# Side-chain swaps in a minibinder against a CGNR zinc finger protein

The surface this binder covers is part helix and part loop: a helical face carrying a valine, polar side chains and a lysine, bordered by loops and flanked by arginines. It belongs to a zinc finger CGNR domain-containing protein from Actinomycetes.

Target sequence: MRFDSHVVDLLRVATNLVNTQTCRHAGGRPAESPTGAALRRELATVLVREGREPRVEERDAKVLARFARDARRVFEAAADEDFERAAAATNELLAWSRPAPRLDQHGSVWDLHFHGPTDRLGDGWAAGCAAALALAIGSERAGRLGVCSAPECDRVYVDLSKNGSRSFCSVTCQNRVKNTRHRLVRAPGR

Starting binder, 66 residues: SKEEDIEFLEEALDFIESNGQADEESVAILEKEARETFPPDDPDDARRLEEILRRLNEIVERIRRR

Backbone model:
Amino acid sequence: MRFDSHVVDLLRVATNLVNTQTCRHAGGRPAESPTGAALRRELATVLVREGREPRVEERDAKVLARFARDARRVFEAAADEDFERAAAATNELLAWSRPAPRLDQHGSVWDLHFHGPTDRLGDGWAAGCAAALALAIGSERAGRLGVCSAPECDRVYVDLSKNGSRSFCSVTCQNRVKNTRHRLVRAPGR
Amino acid sequence: SKEEDIEFLEEALDFIESNGQADEESVAILEKEARETFPPDDPDDARRLEEILRRLNEIVERIRRR
């Protein structure tokens, strides 16, 4: 079963929120977690829709920082194949973010969206992303959530490819591991 | 091996195409790895490499249009 395109978009945003704020290492280097105004600028980039960056206020950043910390636990539990722990962590996200599903009309089409407890930017994104994580964990594709296997990288990812055998957050990390393995194998054989 | 290099390229393209996360660094890696995989060892490798190049060129054109 494939995820709906809206759910896929929310999963991408969830991944980016976690990776912006919770990584100790990324791509083979120590990661710098932004704070204050720098964090709000990064969040505006993460939350861009149709080429427009939203205004991210301090209260939004606080909600999204909480989301990122709690959501990382979902990815970590799924990476450990501990789906009981993943479900528990996801339920905690759902409890505080309180997504409210609604059908919203766009022309002649009705789309399912997840609204937050208020109309604030942070509440809406936290609720939508939590709902998307719940749909992923509650599906046969729960094993598609993971943490990068590359050295010096703890980025999270969702594997949306057909085969679902991905272990790395990015082509860059996949390449780093491939090059290390090739050097070890070729050095003895040359 | 040649098979391992082709599999790397196919898996990386599958990820980029399905996740929609293409950037210049990833493309540069794939262009370099594709170039280093030539020449193919047999007709099956040739067909796979030709398809890899086609897919990669589509990604490059999308980034260029941004």
């Amino acid at each position: 079963m494939r995820f709906d395109s809206h759910v896929v978009d929310l999963l991408r945003v969830a991944t980016n929120l976690v990776n912006t704020q919770t990584c100790r290492h990324a791509g083979g280097r120590p990661a710098e977690s932004p704070t204050g105004a720098a964090l709000r600028r990064e969040l505006a980039t993460v939350l861009v829709r149709e080429g427009r960056e939203p205004r991210v206020e301090e209260r939004d950043a606080k909600v999204l920082a909480r989301f990122a910390r709690d959501a990382r636990r979902v990815f970590e539990a799924a990476a450990d194949e501990d789906f009981e722990r993943a479900a528990a962590a996801t339920n905690e996200l759902l409890a505080w973010s309180r997504p409210a599903p609604r059908l919203d009309q766009h022309g002649s089409v009705w789309d399912l969206h997840f609204h937050g407890p208020t109309d604030r930017l942070g509440d809406g994104w936290a609720a939508g992303c939590a709902a998307a994580l719940a749909l992923a964990i509650g599906s046969e594709r729960a094993g598609r959530l993971g943490v990068c296997s590359a050295p010096e990288c703890d980025r999270v990812y969702v594997d949306l490819s057909k085969n679902g055998s991905r272990s790395f957050c990015s082509v860059t990390c996949q390449n780093r591991v491939k090059n290390t393995r090739h050097r070890l194998v070729r050095a003895p054989g040359r | 091996s040649k098979e391992e290099d082709i599999e790397f390229l196919e898996e990386a393209l599958d990820f980029i195409e399905s996740n929609g996360q293409a950037d210049e660094e990833s493309v540069a890696i794939l262009e370099k790895e594709a170039r280093e995989t030539f020449p193919p060892d047999d007709p099956d490798d040739a067909r796979r490499l030709e398809e890899i190049l086609r897919r990669l060129n589509e990604i490059v054109e999308r980034i260029r249009r941004r």

Below, R12 and all residues numbered above 66 are the target's; the rest are the binder's. The binder's first helix runs from K178 past V171 to L160 and R12, while its second lies against V171, T172 and N175. Every structure and every effect on binding described here comes from computation, not measurement. Each variant is built on and compared with the incumbent, the best design so far.

## A12V, E25Y and I29M

A12 in the first helix rests on V171; in the second, E25 grazes T172 and I29 meets T172 and N175. Predicted binding is far weaker, and the starting design stays. No reliable pose emerges. Crowding near V171 and T172 is plausible, but no single swap can be blamed.

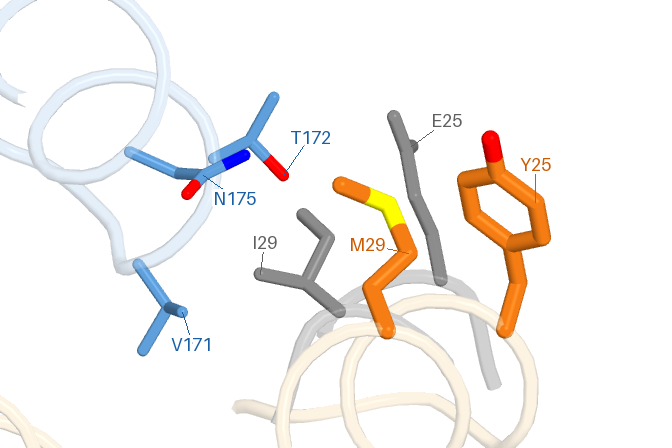
I29M and E25Y, overlaid on the earlier pose near V171, T172 and N175, with old side chains gray, new ones orange and target residues blue. These views use one predicted model apiece and draw its polar contacts as dashes; the text goes by what most predictions agree on, which may be fewer bonds.

## E4M, F15W and S18I

Along the first helix, E4 brushes R181, F15 lies against R166 and C169, and S18 hydrogen-bonds to R12 and the S161 backbone. The modelled interface deteriorates sharply, leaving the binder's placement uncertain. Tryptophan may be too large, and isoleucine lacks serine's hydroxyl.

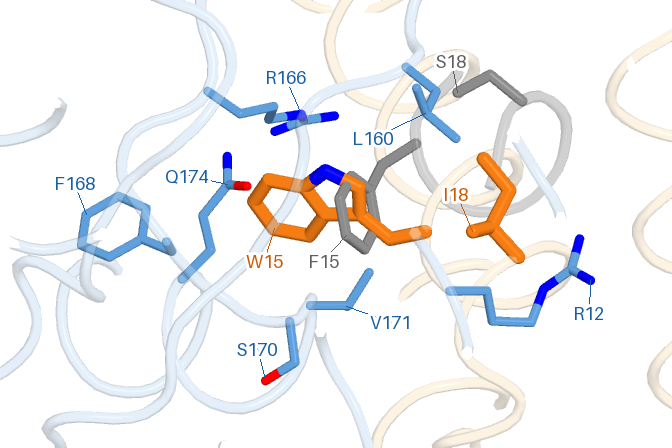
F15W and S18I near R12, L160, R166 and F168.

## F15I and I29Q

These swaps replace the ring against R166 and C169 and the isoleucine against T172 and N175. Predicted binding is stronger, and both enter the incumbent.

The binder shifts, with I15 nestling among R166, F168, S170, V171 and Q174, and Q29 touching V185. E11 gains F168 and a hydrogen bond to the S167 backbone, and F8's backbone bonds to Q174. D5 loses its K178 salt bridge, and N19 gives up contacts with V158 and L160. The compact, branched I15 may seat the helix better, though its effect is not isolated.

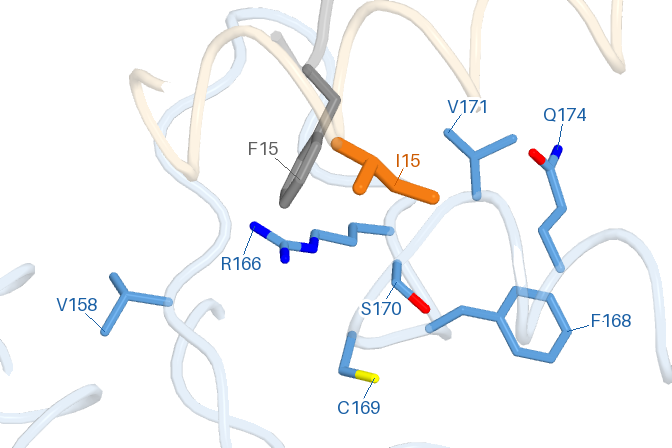
F15I among R166, F168, S170, V171 and Q174.

## E4D and D5P

Neither residue, near the start of the first helix, holds a steady target contact in the incumbent. Predicted binding is essentially unchanged, so the swaps are not kept. The replacements also stay clear of the target, and proline is probably tolerated because it disturbs a helix least near its beginning.

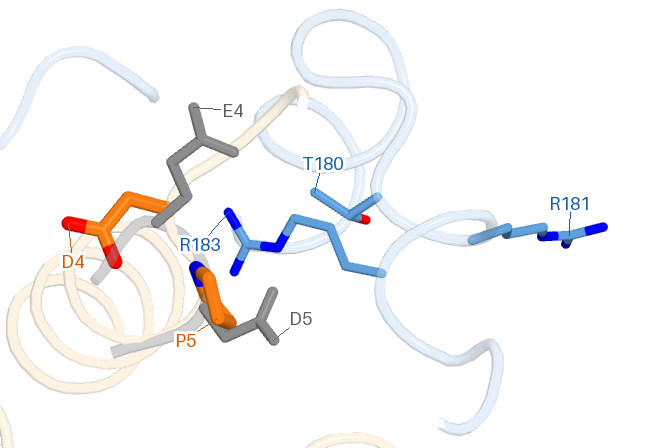
E4D and D5P with T180, R181 and R183.

## D14E and N19F

D14 leans on S161, while N19, ending the first helix, hydrogen-bonds to R12, R166 and the C169 backbone. The pair is expected to reduce affinity greatly. There is no dependable pose, but a phenyl ring cannot supply an amide's hydrogen bonds, which may explain the loss.

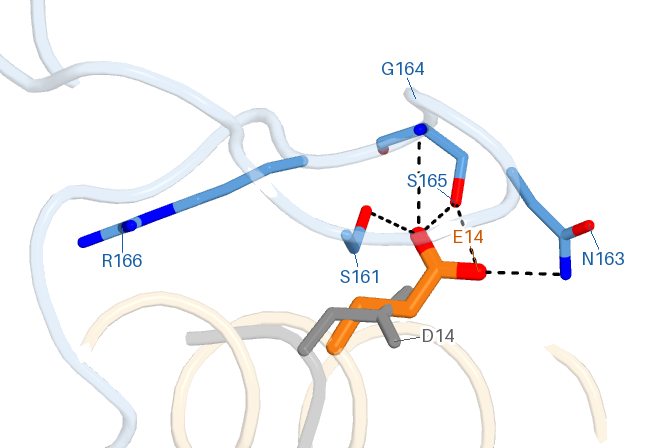
D14E beside S161, S165 and R166.

## F8G and E11K

F8 spans Q174, N175 and K178; E11 touches F168 and Q174 and bonds to the S167 backbone. Predicted binding becomes much weaker, with no settled pose. Likely causes include glycine removing a broad contact surface and loosening the helix, and lysine bringing positive charge to an already basic region.

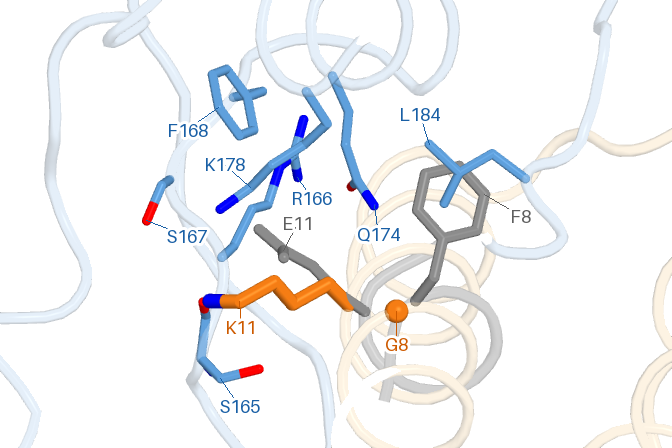
F8G and E11K near S167, F168, Q174 and K178.

## E11W, A12Y and I15W

E11 holds the S167 backbone, A12 skims V171 and Q174, and I15 sits between R166 and Q174. The modelled interface deteriorates severely, and the binder cannot be placed reliably. Three large rings probably demand more room than this face offers.

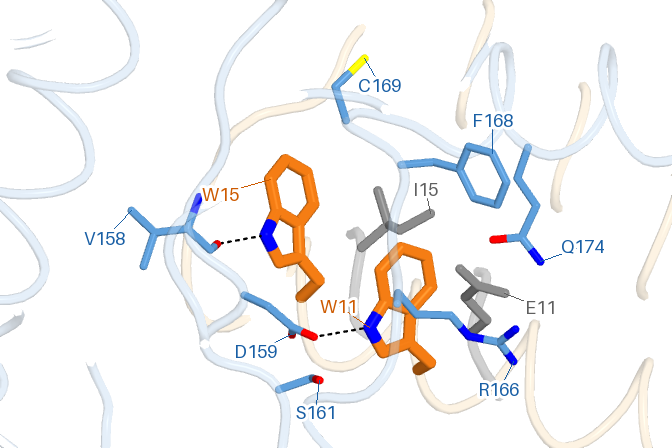
E11W and I15W with R166, F168, C169 and Q174.

## E17D and K32W

E17 bonds to R12 through its backbone, while K32 in the second helix has no lasting partner. Predicted binding is weaker. D17 now only grazes R12, W32 brushes R181 and H182, and N19 loses its backbone bond to R12. Aspartate, a poorer helix former, may unsettle this turn.

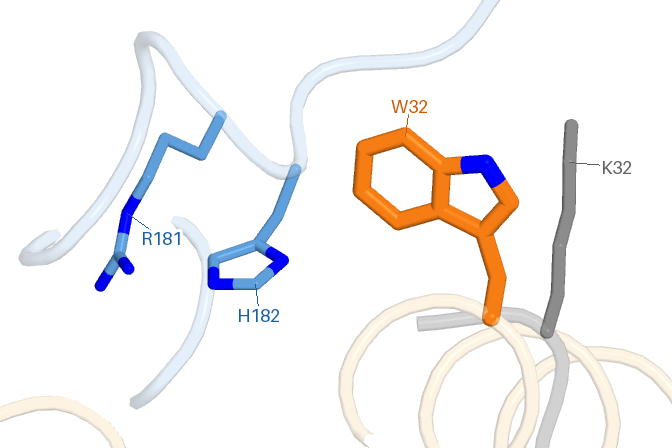
K32W near R181 and H182, with the old binder overlaid on the new pose.

## N19W and G20Q

N19 links R12, R166 and C169, and G20, in the following loop, lightly touches R12. These swaps are expected to reduce affinity sharply. No trustworthy pose results; losing the asparagine amide, or glycine's freedom to turn, could be responsible.

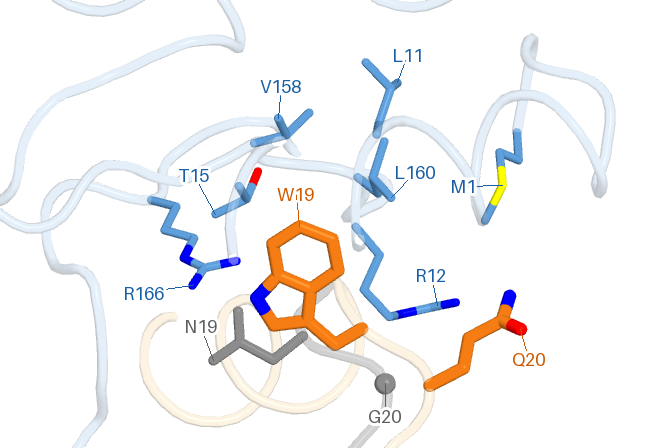
N19W and G20Q near R12, V158, L160 and R166.

## I15M and N19S

I15 fills the space beside R166 and V171, and N19 reaches R166 and the C169 backbone. Predicted binding is far weaker, and the docking is uncertain. Serine may be too short to reproduce asparagine's bonds, while flexible methionine may seat less firmly than isoleucine.

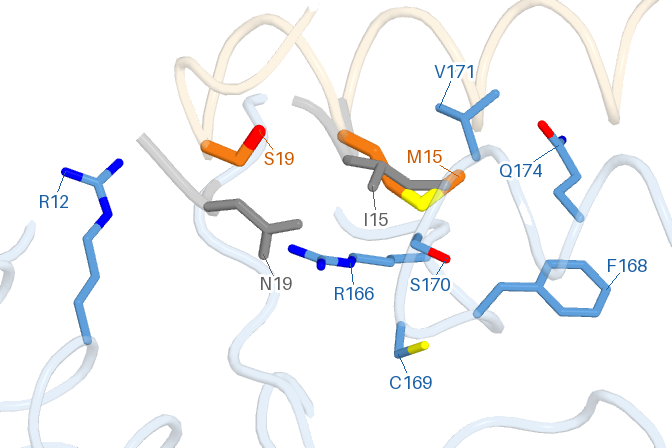
I15M and N19S with R12, R166, C169 and V171.

## F8Q and I16M

F8 covers Q174, N175 and K178, and I16 presses on V171. The modelled interface deteriorates greatly, yielding no credible pose. Together with the F8G variant, this suggests that the ring matters, although both cases include a second swap.

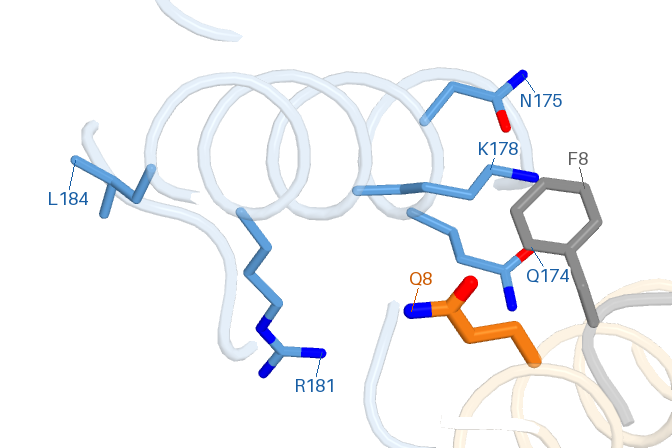
F8Q beside Q174, N175 and K178.

## E11L and G20D

E11 engages S167, F168 and Q174, while G20 lies at the edge of R12. Much weaker binding is predicted, without a well-defined pose. Leucine's side chain cannot accept a hydrogen bond and aspartate may strain the loop; either could account for the result.

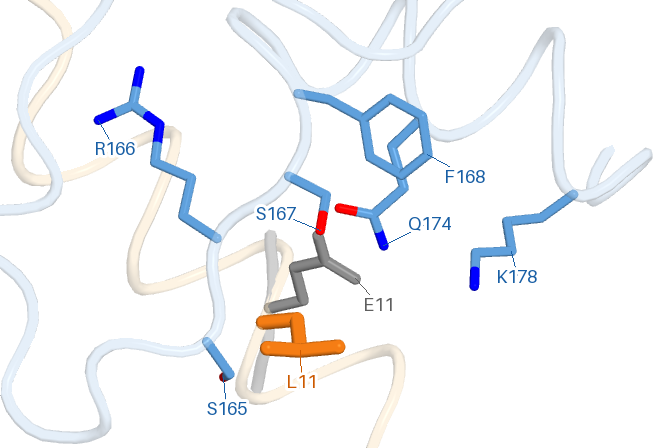
E11L near S167, F168 and Q174.

## E17R and K32L

E17 meets R12 through its backbone, and K32 remains off the interface. Predicted binding holds about level, and the incumbent stays. R17 keeps the backbone bond, which needs no particular side chain. Elsewhere S26 gains V171, N19 loses its bond to R12, and the binder's R66 approaches the like-charged R12, changes that may offset one another.

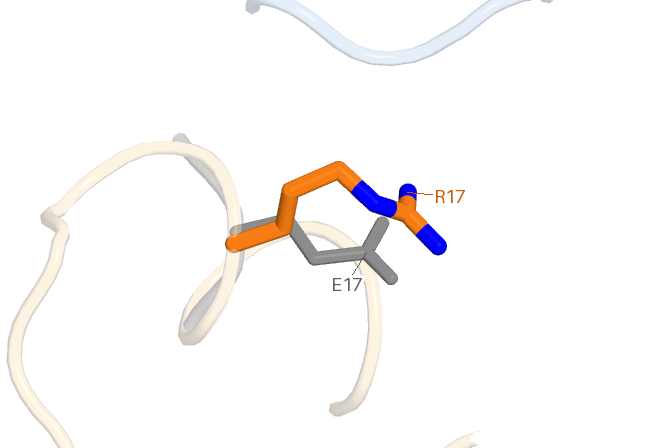
E17R, with no target residue close enough to draw.

## S26D and L30V

Neither of these second-helix residues touches the target consistently in the incumbent. The modelled interface improves, and both swaps are carried forward. D26 settles against V171, V30 has no steady contact, and the salt bridge from D5 to K178 returns. Aspartate may suit the start of the target helix, where exposed backbone NH groups favor negative charge, though V30 could contribute indirectly.

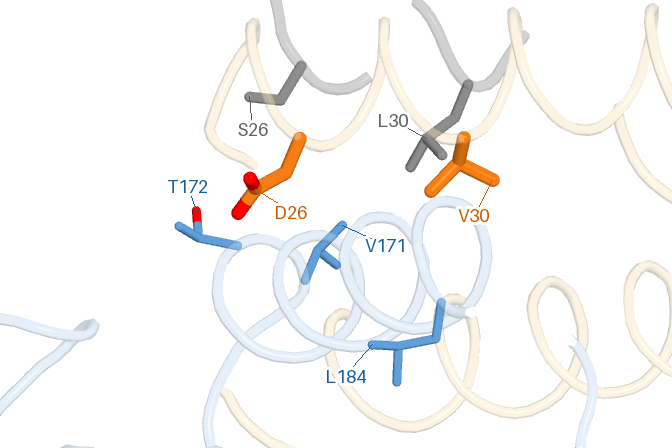
S26D and L30V with V171, T172 and L184.

## I15M and S18E

Here I15 contacts R166, S170, V171 and Q174, while S18 bonds to R12 and the L160 backbone. The variant is expected to reduce affinity.

M15 adds F168, and E18 gains a salt bridge with R166 and a bond to the S161 backbone, but approaches the negative D159. Meanwhile E11 loses S167 and Q174, and D14 loses S161. Repulsion and these losses seem to outweigh the gains: a new salt bridge need not make a better interface.

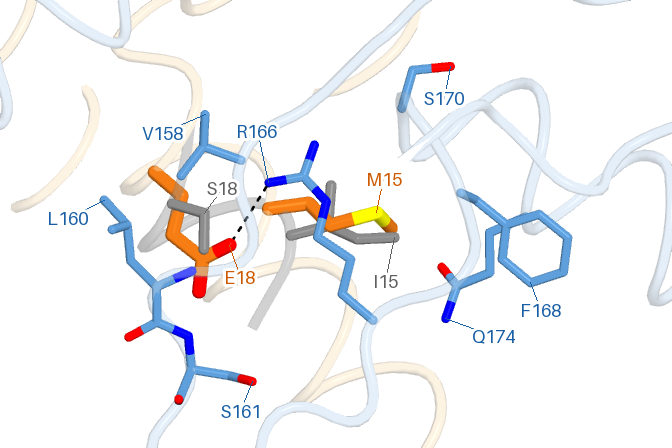
I15M and S18E among L160, S161, R166 and F168.

## D14E, S18N and N19F

D14 touches S161, S18 holds R12 and L160, and N19 bonds to R166 and C169. Predicted binding is much weaker. In a shifted pose, E14 pairs with R166 but nears D159, N18 bonds to R12, and F19 rests on R12 without asparagine's hydrogen bonds. D5 also loses K178. Every replacement of N19 accompanies a large loss, implicating its amide without isolating it.

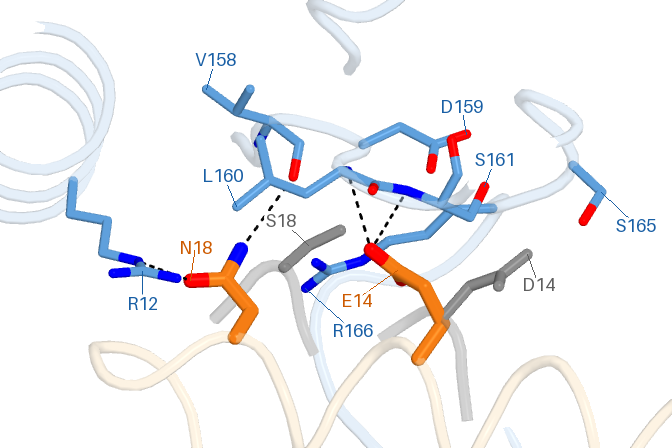
D14E and S18N near R12, D159, L160 and R166.

## E17K, E24D and Q29I

E17 makes its backbone bond to R12, E24 in the second helix has no regular contact, and Q29 now lies against V171 and N175. The combination is expected to enhance affinity greatly and becomes the incumbent.

The restored I29 covers V171, T172 and N175, while K17 keeps the R12 bond and D24 stays uninvolved. A12 closes on V171, and D26 gains hydrogen bonds to the V171 and T172 backbone. Isoleucine plausibly seats the second helix more snugly, though the three swaps share the credit.

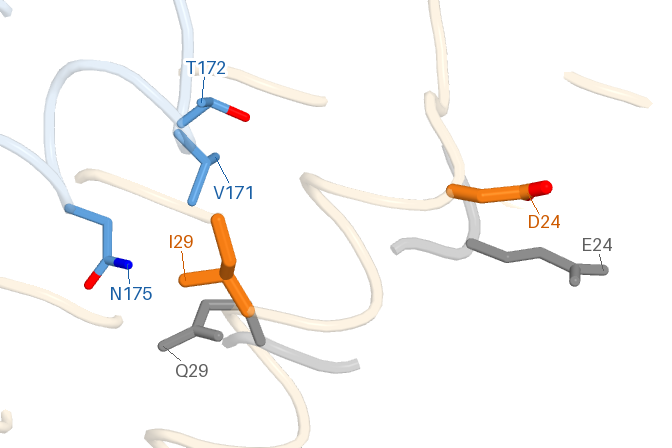
Q29I and E24D with V171, T172 and N175.

## S1Y and I15Q

S1, at the binder's tip, has no steady partner, whereas I15 touches R166, S170, V171 and Q174. The modelled interface deteriorates sharply. Y1 finds no partner either, and Q15 retains only R166 and S170. F8 loses its bond to Q174, and E11 loses S167 and Q174. The likelier culprit is Q15, a polar side chain where hydrocarbon had met V171.

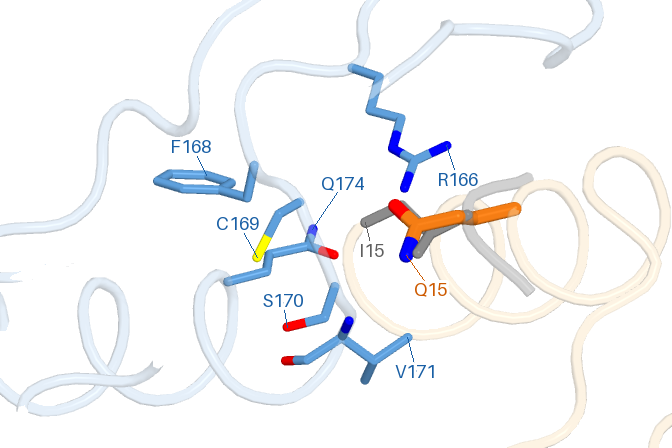
I15Q among R166, S170, V171 and Q174.

## The resulting design and what the target favors

The best design is the E17K, E24D and Q29I variant, with far stronger predicted binding than the start and a confidently modelled interface. It carries F15I, E17K, E24D, S26D and L30V, with position 29 back to isoleucine.

Its sequence: SKEEDIEFLEEALDIIKSNGQADDEDVAIVEKEARETFPPDDPDDARRLEEILRRLNEIVERIRRR

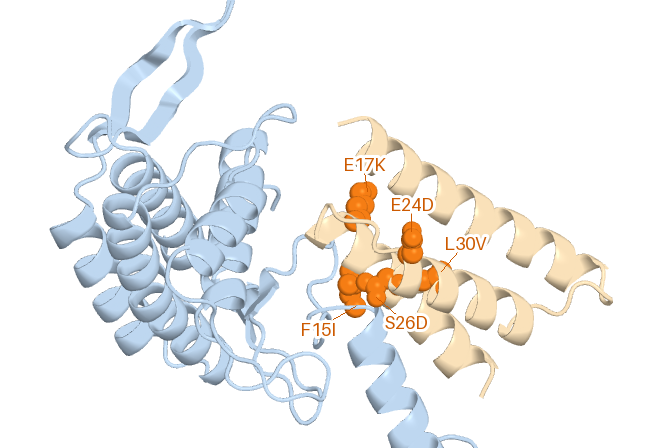
The whole complex, with the target pale blue, the binder pale orange and side chains that differ from the start as orange spheres.

The predictions favor compact hydrophobic side chains around the target's V171, supplied by A12, I15, I16, I29 and V30, with an aromatic F8 across Q174, N175 and K178. Around that core they favor polar groups that reach the target's backbone: E11 to S167, S18 to L160, N19 to C169, and D26 to V171 and T172. N19 also bonds to R166, and the acidic D5 and E33 pair with K178.

Because the swaps come in groups, preferences at single positions remain inferences. Positions 4, 5, 17 and 32 tolerate some change. The models argue against bulky rings at 11, 12 and 15, methionine or glutamine at 15, extra negative charge beside D159, and giving up F8, E11 or N19.